# A nanobody against a DUF3791 domain-containing protein

Our target was a DUF3791 domain-containing protein from Bacteroidales: MSEKTEMMADMVKNLAALLTERYSNMTMEEALATVFNSDTYRKVMDSRTHFYHQSPHYVFAFLEEELAKGKFE

Our starting binder was a 118-residue nanobody: QVQLVESGGGLVQAGGSLRLSCAASGFISSSLFMAWFRRAPGKEREFVAAIGISSGITFYTDSVKGRFTISRDHAKNTVSLQMNSLRPEDTAVYYCATRNVVTGVSYWGQGTRVTVSA

Folding the sequences together gives this model.
Amino acid sequence: MSEKTEMMADMVKNLAALLTERYSNMTMEEALATVFNSDTYRKVMDSRTHFYHQSPHYVFAFLEEELAKGKFE
Amino acid sequence: QVQLVESGGGLVQAGGSLRLSCAASGFISSSLFMAWFRRAPGKEREFVAAIGISSGITFYTDSVKGRFTISRDHAKNTVSLQMNSLRPEDTAVYYCATRNVVTGVSYWGQGTRVTVSA
Repeated sequence: MSEKTEMMADMVKNLAALLTERYSNMTMEEALATVFNSDTYRKVMDSRTHFYHQSPHYVFAFLEEELAKGKFE
Repeated sequence: QVQLVESGGGLVQAGGSLRLSCAASGFISSSLFMAWFRRAPGKEREFVAAIGISSGITFYTDSVKGRFTISRDHAKNTVSLQMNSLRPEDTAVYYCATRNVVTGVSYWGQGTRVTVSA
């Protein structure tokens, strides 16, 4: 459980870092908010998906697709 | 303030091609993608294609893969959708869009009409 929680936290941090690396006008605060509000984050935090075991780049591909196709109003 | 203006729509026969353009003006903060959506008569708006503003990574809905190509001209701050091998089912109003992913605010163009005749 503590190892799983640490892997989940590391994944969130890595996803936010990849956002700031890929999108240079985005601050770390904005990147973290984007991750926390995503369906991809919910999958990372859901131990049943095993997303927290995957590489950050693998999970980031899901995040990018979600953001590209996502919740337009 | 972001403003989006589409152009390039029209009437074309099946099998033909059209190129849509979206001119963006104003400052784009925390927008990661420029996207095309379309709405056919009597249907809900659906995702067509998107391109990452900085990354250049592209996404397409399955029905347009291999036929449509999204591209961006950084110098002119425009996004284009090259539509080849058009089908009557592609008939719709096409909208250019972006979203501030931090605030959730969406920006839409007015739309450009594409009609594909059999």

The site included the target's Arg22, Tyr23, Met26, Glu30 and Thr34, plus the helix and tail from Glu64 to Glu73. All three binding loops, the CDRs, met it, along with part of the framework. Numbering is sequential along each chain and follows no antibody scheme. Every structure and binding effect here came from computation, not experiment.

## Trial 1

With Leu32Ala + Val105Ser, the nanobody was predicted to bind more loosely than the start. Leu32 in CDR1 had rested against target Tyr23 and Met26, while Val105 in CDR3 had no stable contact. The variant could not be placed reliably, but alanine may have been too short to reach that hydrophobic patch.

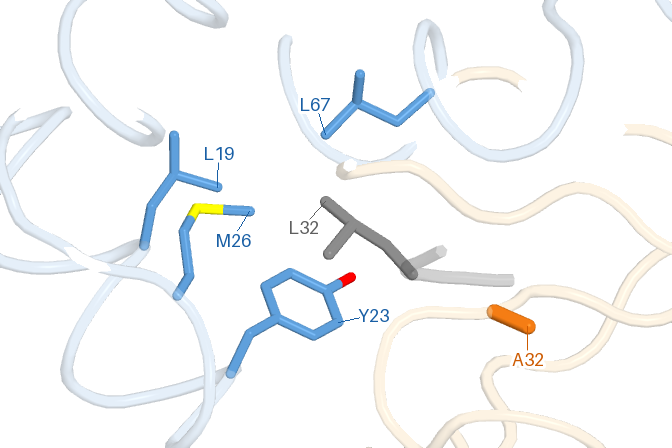
Leu32Ala near target Tyr23 and Met26, with the old side chain gray, the new one orange and target residues blue. In every panel, a dashed line is a polar contact in that particular model; only those that persist from model to model count as bonds in the text.

## Trial 2

Ile57Thr improved predicted target engagement and was carried forward. In CDR2, threonine preserved isoleucine's packing against target Glu64 and added a hydrogen bond to target Arg22. Binder Phe33 also gained contact with target Tyr23. A small polar side chain plausibly suited this charged spot better than pure hydrocarbon.

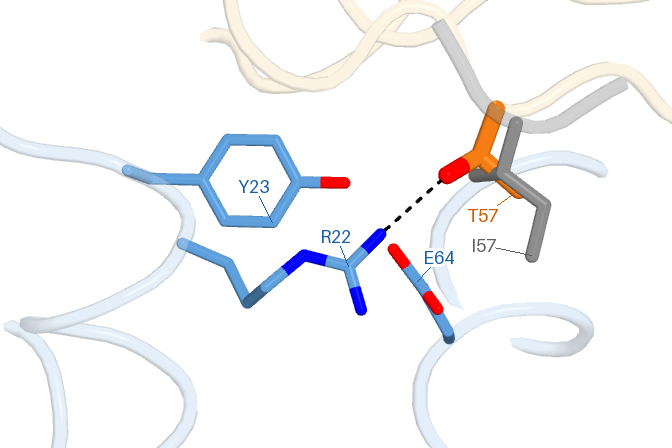
Ile57Thr with target Arg22, Tyr23 and Glu64.

## Trial 3

Ser54Tyr + Ser55Tyr + Ser106Arg made a far looser predicted partner than the best design so far. In CDR2, Ser54 had grazed target Arg22 through Ser24, and Ser55 had hydrogen-bonded to target Tyr23. Ser106 in CDR3 had bonded to the backbone of target Glu73. No dependable structure emerged, though the larger side chains may have crowded these close approaches.

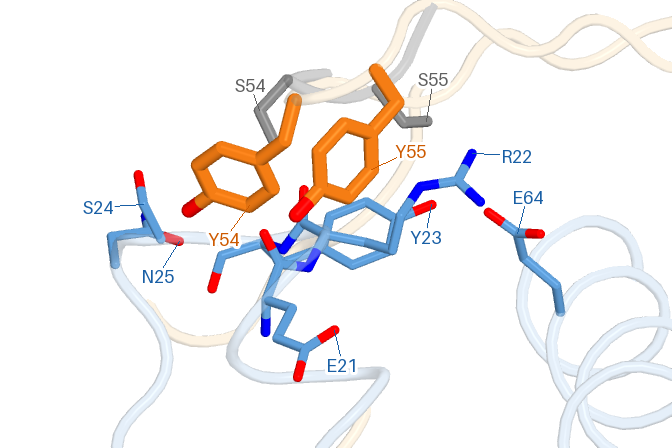
Ser54Tyr + Ser55Tyr laid onto the earlier pose, near target Arg22, Tyr23 and Ser24.

## Trial 4

The Phe33Arg + Ser54Lys + Arg99Tyr variant was expected to bind far less strongly. Phe33 in CDR1 had nestled among target Tyr23, Glu64, Leu67 and Ala68, and Arg99 in CDR3 had leaned on target Phe72. The new contacts were uncertain. Burying a charge at position 33, or bringing Lys54 near target Arg22, could have been costly.

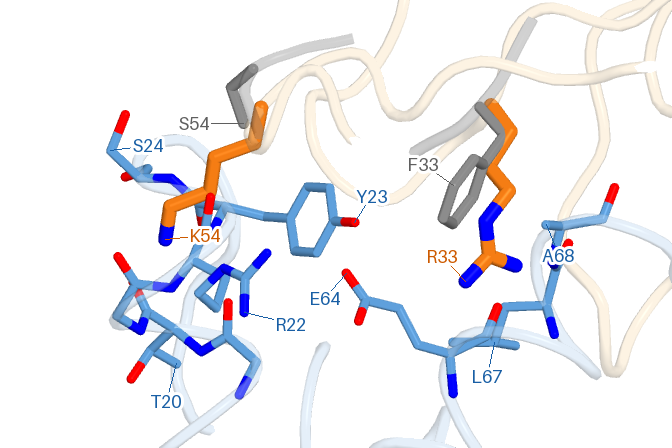
Phe33Arg + Ser54Lys laid onto the earlier pose, near target Arg22, Tyr23 and Leu67.

## Trial 5

Thr98Trp made predicted binding weaker. This CDR3 threonine had only brushed target Phe72, and the variant had no clear placement. Perhaps tryptophan's bulk disturbed the loop, since binder neighbours Ala97 and Arg99 both met that same ring.

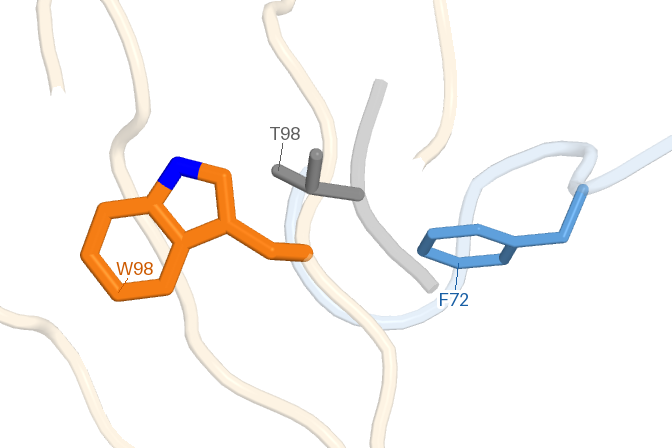
Thr98Trp beside target Phe72.

## Trial 6

With Leu32Ile + Ile53Val, the nanobody was predicted to bind more tightly, and both changes were kept. Ile32 still met target Tyr23 and Met26 and also reached Leu67. In CDR2, Val53 lightly touched target Tyr23, where isoleucine had made no lasting contact. A better hydrophobic fit was plausible, but neither change was tested alone.

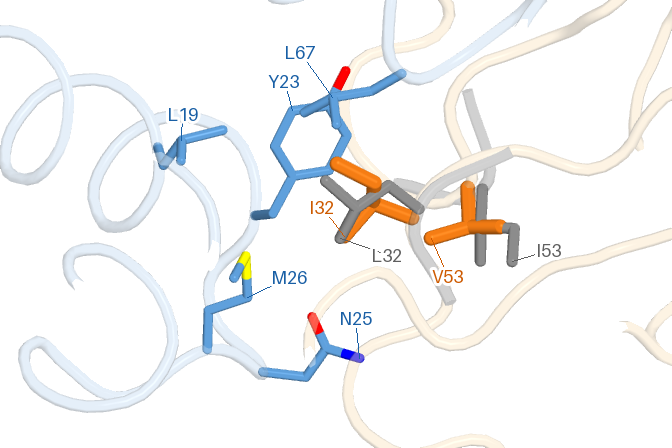
Leu32Ile + Ile53Val with target Tyr23, Met26 and Leu67.

## Trial 7

Val53Trp + Thr98Met sharply reduced computed engagement relative to the best design so far. Val53 had just skimmed target Tyr23, as Thr98 had target Phe72, and the new arrangement was unresolved. Such faint contacts did not explain the loss, although added bulk may have distorted either loop.

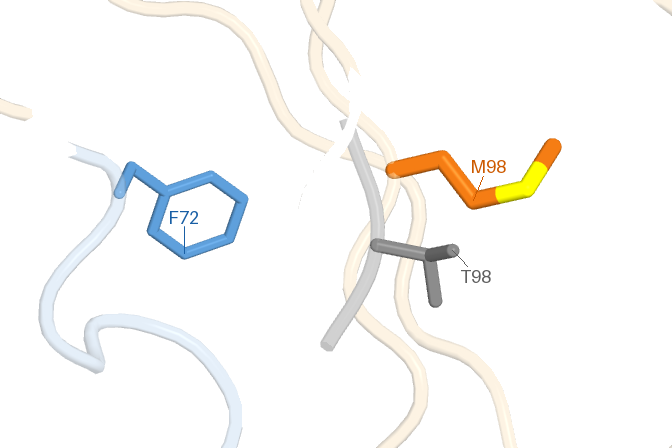
Thr98Met beside target Phe72.

## Trial 8

Arg99Asn + Val101Tyr gave the target a much looser modelled partner. In CDR3, Arg99 had lain against target Phe72, and Val101 against target Thr34 and Leu67. Without a trustworthy structure, we could only suppose that asparagine was too short or tyrosine too large.

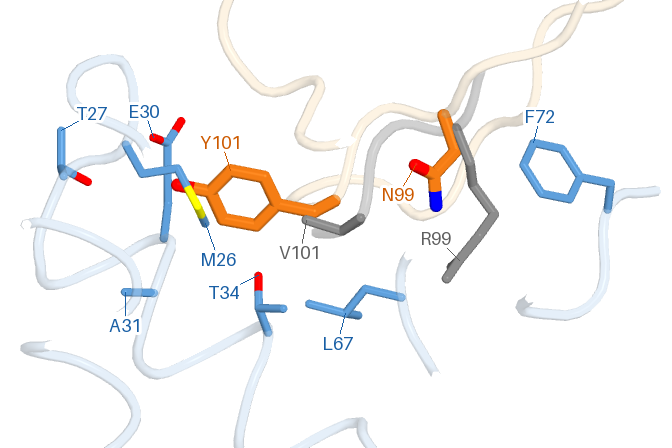
Arg99Asn + Val101Tyr laid onto the earlier pose, near target Thr34, Leu67 and Phe72.

## Trial 9

The Met34Ile variant was expected to bind about as strongly as the best design so far, and was not kept. Neither side chain at this CDR1 position consistently touched the target, which probably explained why one hydrophobic residue could stand in for another.

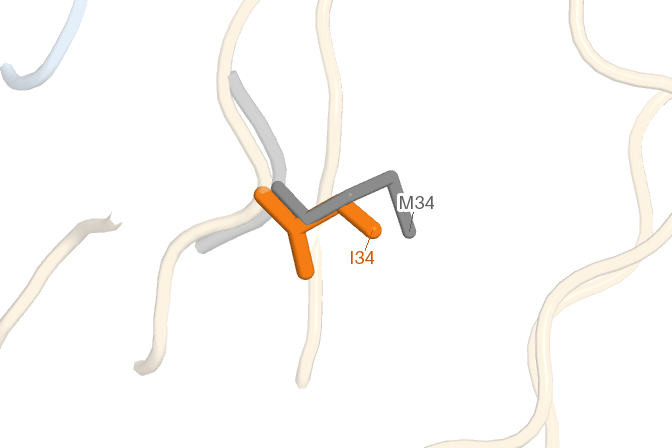
Met34Ile, with no target residue close enough to draw.

## Trial 10

Thr57Ser + Val102Leu + Ser106Arg made computed binding much weaker. Thr57 had hydrogen-bonded to target Arg22 and Ser106 to the backbone of target Glu73, while Val102 in CDR3 had touched target Glu30. The variant's position was unclear. Ser106Arg, shared with trial 3, was a suspect but had not been isolated.

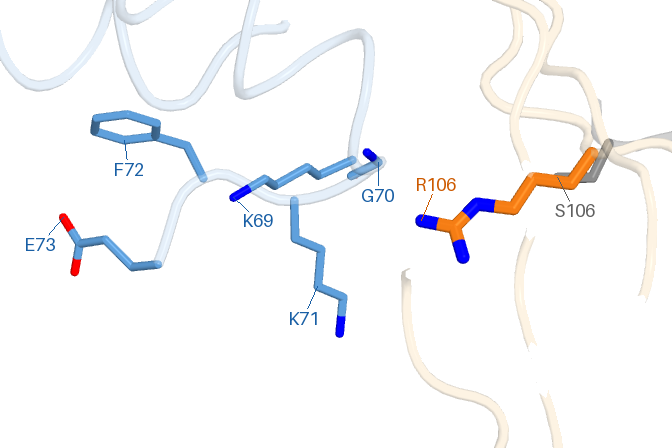
Ser106Arg beside target residues Lys69 through Glu73.

## Trial 11

With Phe33Val + Val102Lys, the nanobody was predicted to bind far more loosely. Phe33 had contacted target Tyr23 and Ala68, and Val102 target Glu30. Lysine could in principle pair with that glutamate, but no reliable complex supported this. Losing the aromatic ring may have left a gap.

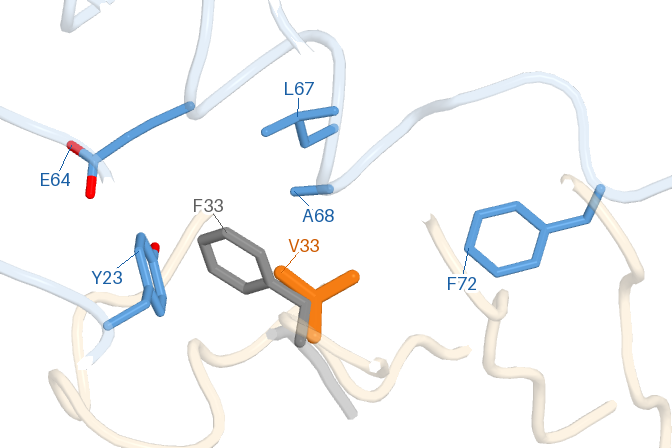
Phe33Val with target Tyr23, Leu67 and Ala68.

## Trial 12

Phe33Leu + Ser106Lys greatly reduced predicted engagement. The changes removed the ring that met target Tyr23 and Ala68, and the serine that bonded to target Glu73. What replaced those contacts was uncertain. Leucine may have been a poor match for a flat ring, or lysine too long beside the target's tail.

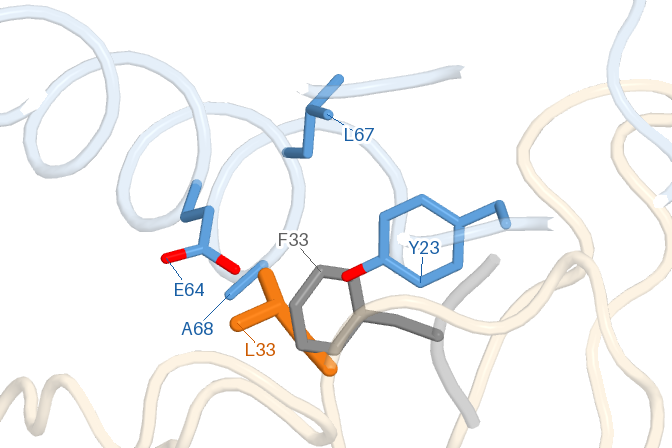
Phe33Leu with target Tyr23, Glu64, Leu67 and Ala68.

## Trial 13

Ser29Gly + Ala50Leu produced a far looser predicted partner. Ser29 in CDR1 had lacked a regular contact, and Ala50 in CDR2 had just reached target Ala68. No convincing placement followed. Leucine might have crowded the target helix, or glycine might have made CDR1 too flexible.

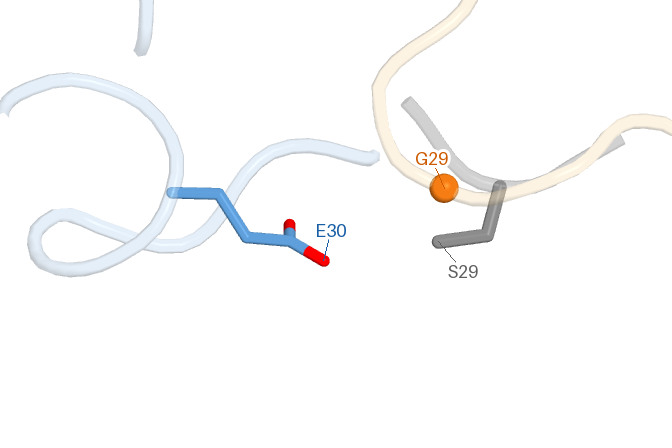
Ser29Gly laid onto the earlier pose, near target Glu30.

## Trial 14

The Thr98Ile + Arg99Ser variant was expected to bind much less strongly. Both original residues had touched target Phe72, Thr98 only faintly, and the new contacts could not be assigned. Arginine can lie along an aromatic face, so shortening it may have sacrificed packing, though Ile98 could also have contributed.

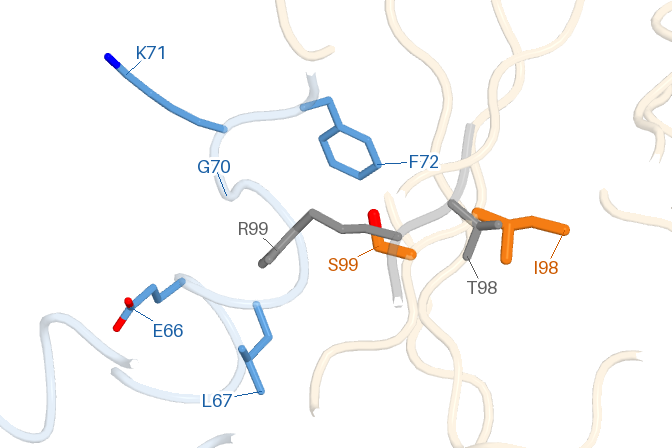
Thr98Ile + Arg99Ser laid onto the earlier pose, near target Gly70, Lys71 and Phe72.

## Trial 15

Phe33Tyr made predicted binding far weaker. Here we had position 33 on its own, with just a hydroxyl added to the ring that had met target Tyr23 and Ala68. The resulting geometry was uncertain, but the loss suggested a snug site without room or a hydrogen-bond partner for that group.

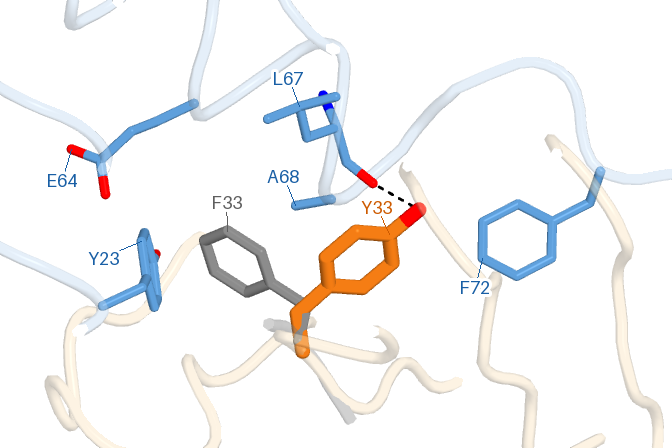
Phe33Tyr with target Tyr23, Leu67 and Ala68.

## Trial 16

With Val53Thr + Ser55Arg + Ala97Met, the nanobody was predicted to bind more loosely. Thr53 grazed target Tyr23 as valine had. Arg55 gave up serine's packing and hydrogen bond with that tyrosine and sat against target Arg22, where like charges probably repelled. Met97 lost alanine's contact with target Phe72.

Elsewhere, binder Ile32, Phe37 and Thr57 lost their contacts with target Met26, Phe72 and Arg22, respectively. Binder Ser54 gained packing against target Tyr23, and Arg99 a hydrogen bond to the backbone of target Leu67, apparently too little to compensate.

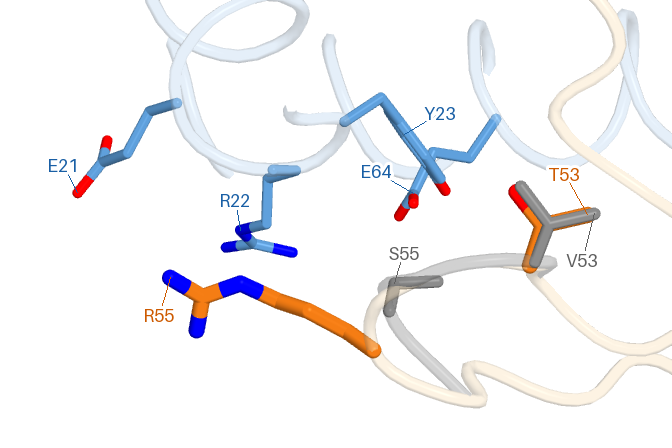
Val53Thr + Ser55Arg with target Arg22 and Tyr23.

## Trial 17

Ile32Ala + Ser55Asp + Val101Phe steeply reduced modelled engagement. Ile32 had covered target Tyr23, Met26 and Leu67, Ser55 had bonded to that tyrosine, and Val101 had met target Thr34 and Leu67. With no credible structure to inspect, lost hydrophobic surface, added charge and excess bulk all remained possible causes.

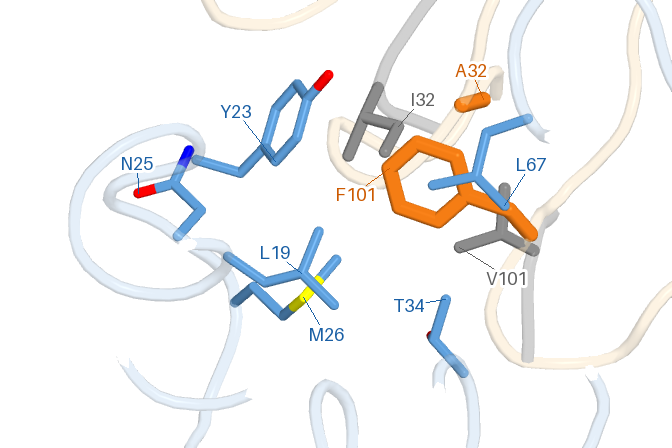
Ile32Ala + Val101Phe with target Tyr23, Met26, Thr34 and Leu67.

## Trial 18

Ile28Thr + Ser31Ile + Ile32Leu made a tighter predicted partner, and all three CDR1 changes were kept. Position 28 had no stable contact before or after, position 31 lost a faint touch on target Asn25, and Leu32 retained target Tyr23 and Met26 but not Leu67.

Those contacts did not explain the gain, which may have been indirect. Binder Ser29 now met target Asn25, Thr57 regained target Glu64, and Arg99 hydrogen-bonded to the backbone of target Gly70.

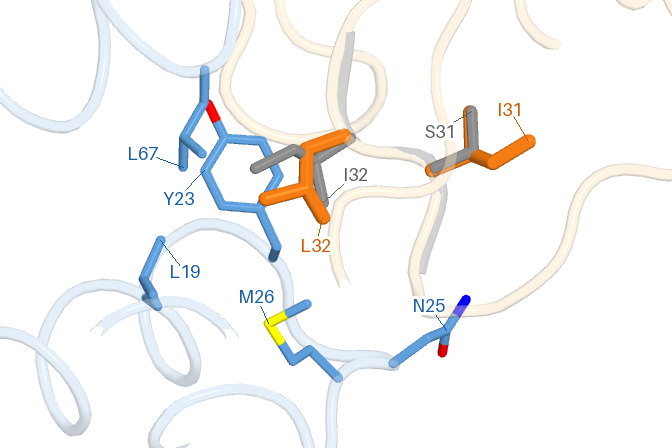
Ser31Ile + Ile32Leu with target Tyr23, Asn25 and Met26.

## Trial 19

The Ser30His + Ala50Ile + Thr57Trp variant was expected to bind far less strongly. Ser30 in CDR1 had hydrogen-bonded to target Glu30, Ala50 had brushed target Ala68, and Thr57 had engaged target Arg22 and Glu64. The complex was poorly defined, but these larger side chains could have broken hydrogen bonds or held the surfaces apart.

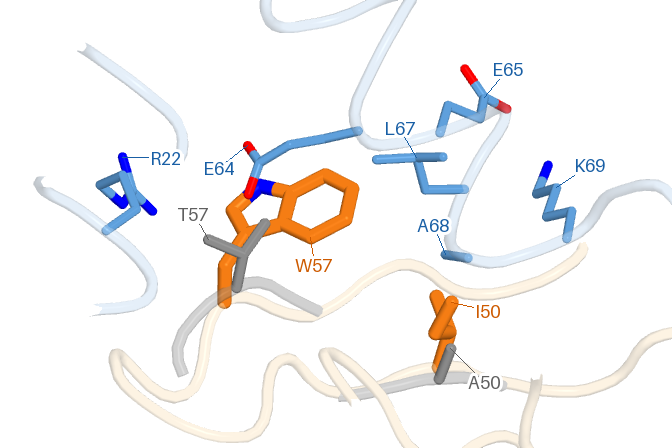
Ala50Ile + Thr57Trp laid onto the earlier pose, near target Arg22, Glu64 and Ala68.

## What the predictions favored

The best design overall came from trial 18: QVQLVESGGGLVQAGGSLRLSCAASGFTSSILFMAWFRRAPGKEREFVAAIGVSSGTTFYTDSVKGRFTISRDHAKNTVSLQMNSLRPEDTAVYYCATRNVVTGVSYWGQGTRVTVSA

It differed from the start by Ile28Thr + Ser31Ile + Ile53Val + Ile57Thr and ranked far higher in predicted binding, with moderate confidence in its interface.

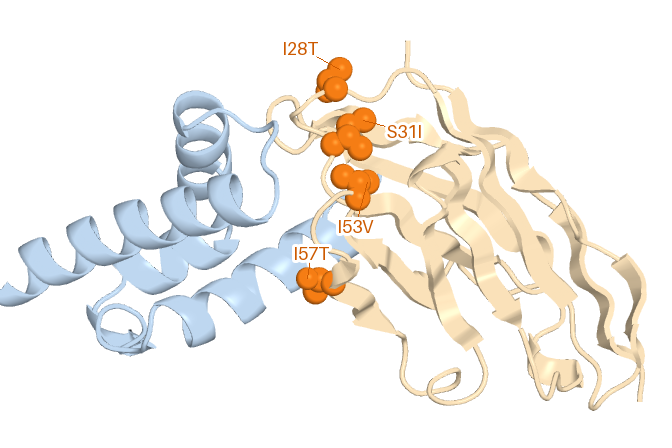
The final complex, with the target pale blue, the binder pale orange and side chains that differ from the start as orange spheres.

So what did this target want? The predictions favored a closely fitted hydrophobic centre on the binder: phenylalanine at 33, leucine or isoleucine at 32, and valine at 101, together covering target Tyr23, Met26, Leu67 and Ala68. Binder Phe47 and Phe59 lined the target's last helix, while binder Phe37, Ala97, Arg99 and Trp108 surrounded target Phe72.

Around that centre, they favored small hydrogen-bonding side chains: Thr57 for target Arg22, Ser55 for target Tyr23, Ser30 for target Glu30 and Ser106 for the backbone of target Glu73. Of these, only Thr57 was supported by a single change.

The clearest things to avoid on the binder were tyrosine at 33 and tryptophan at 98. Combined changes also argued, less directly, against shortening 32 or 99, enlarging 50, 101 or 106, and placing a positive charge beside target Arg22.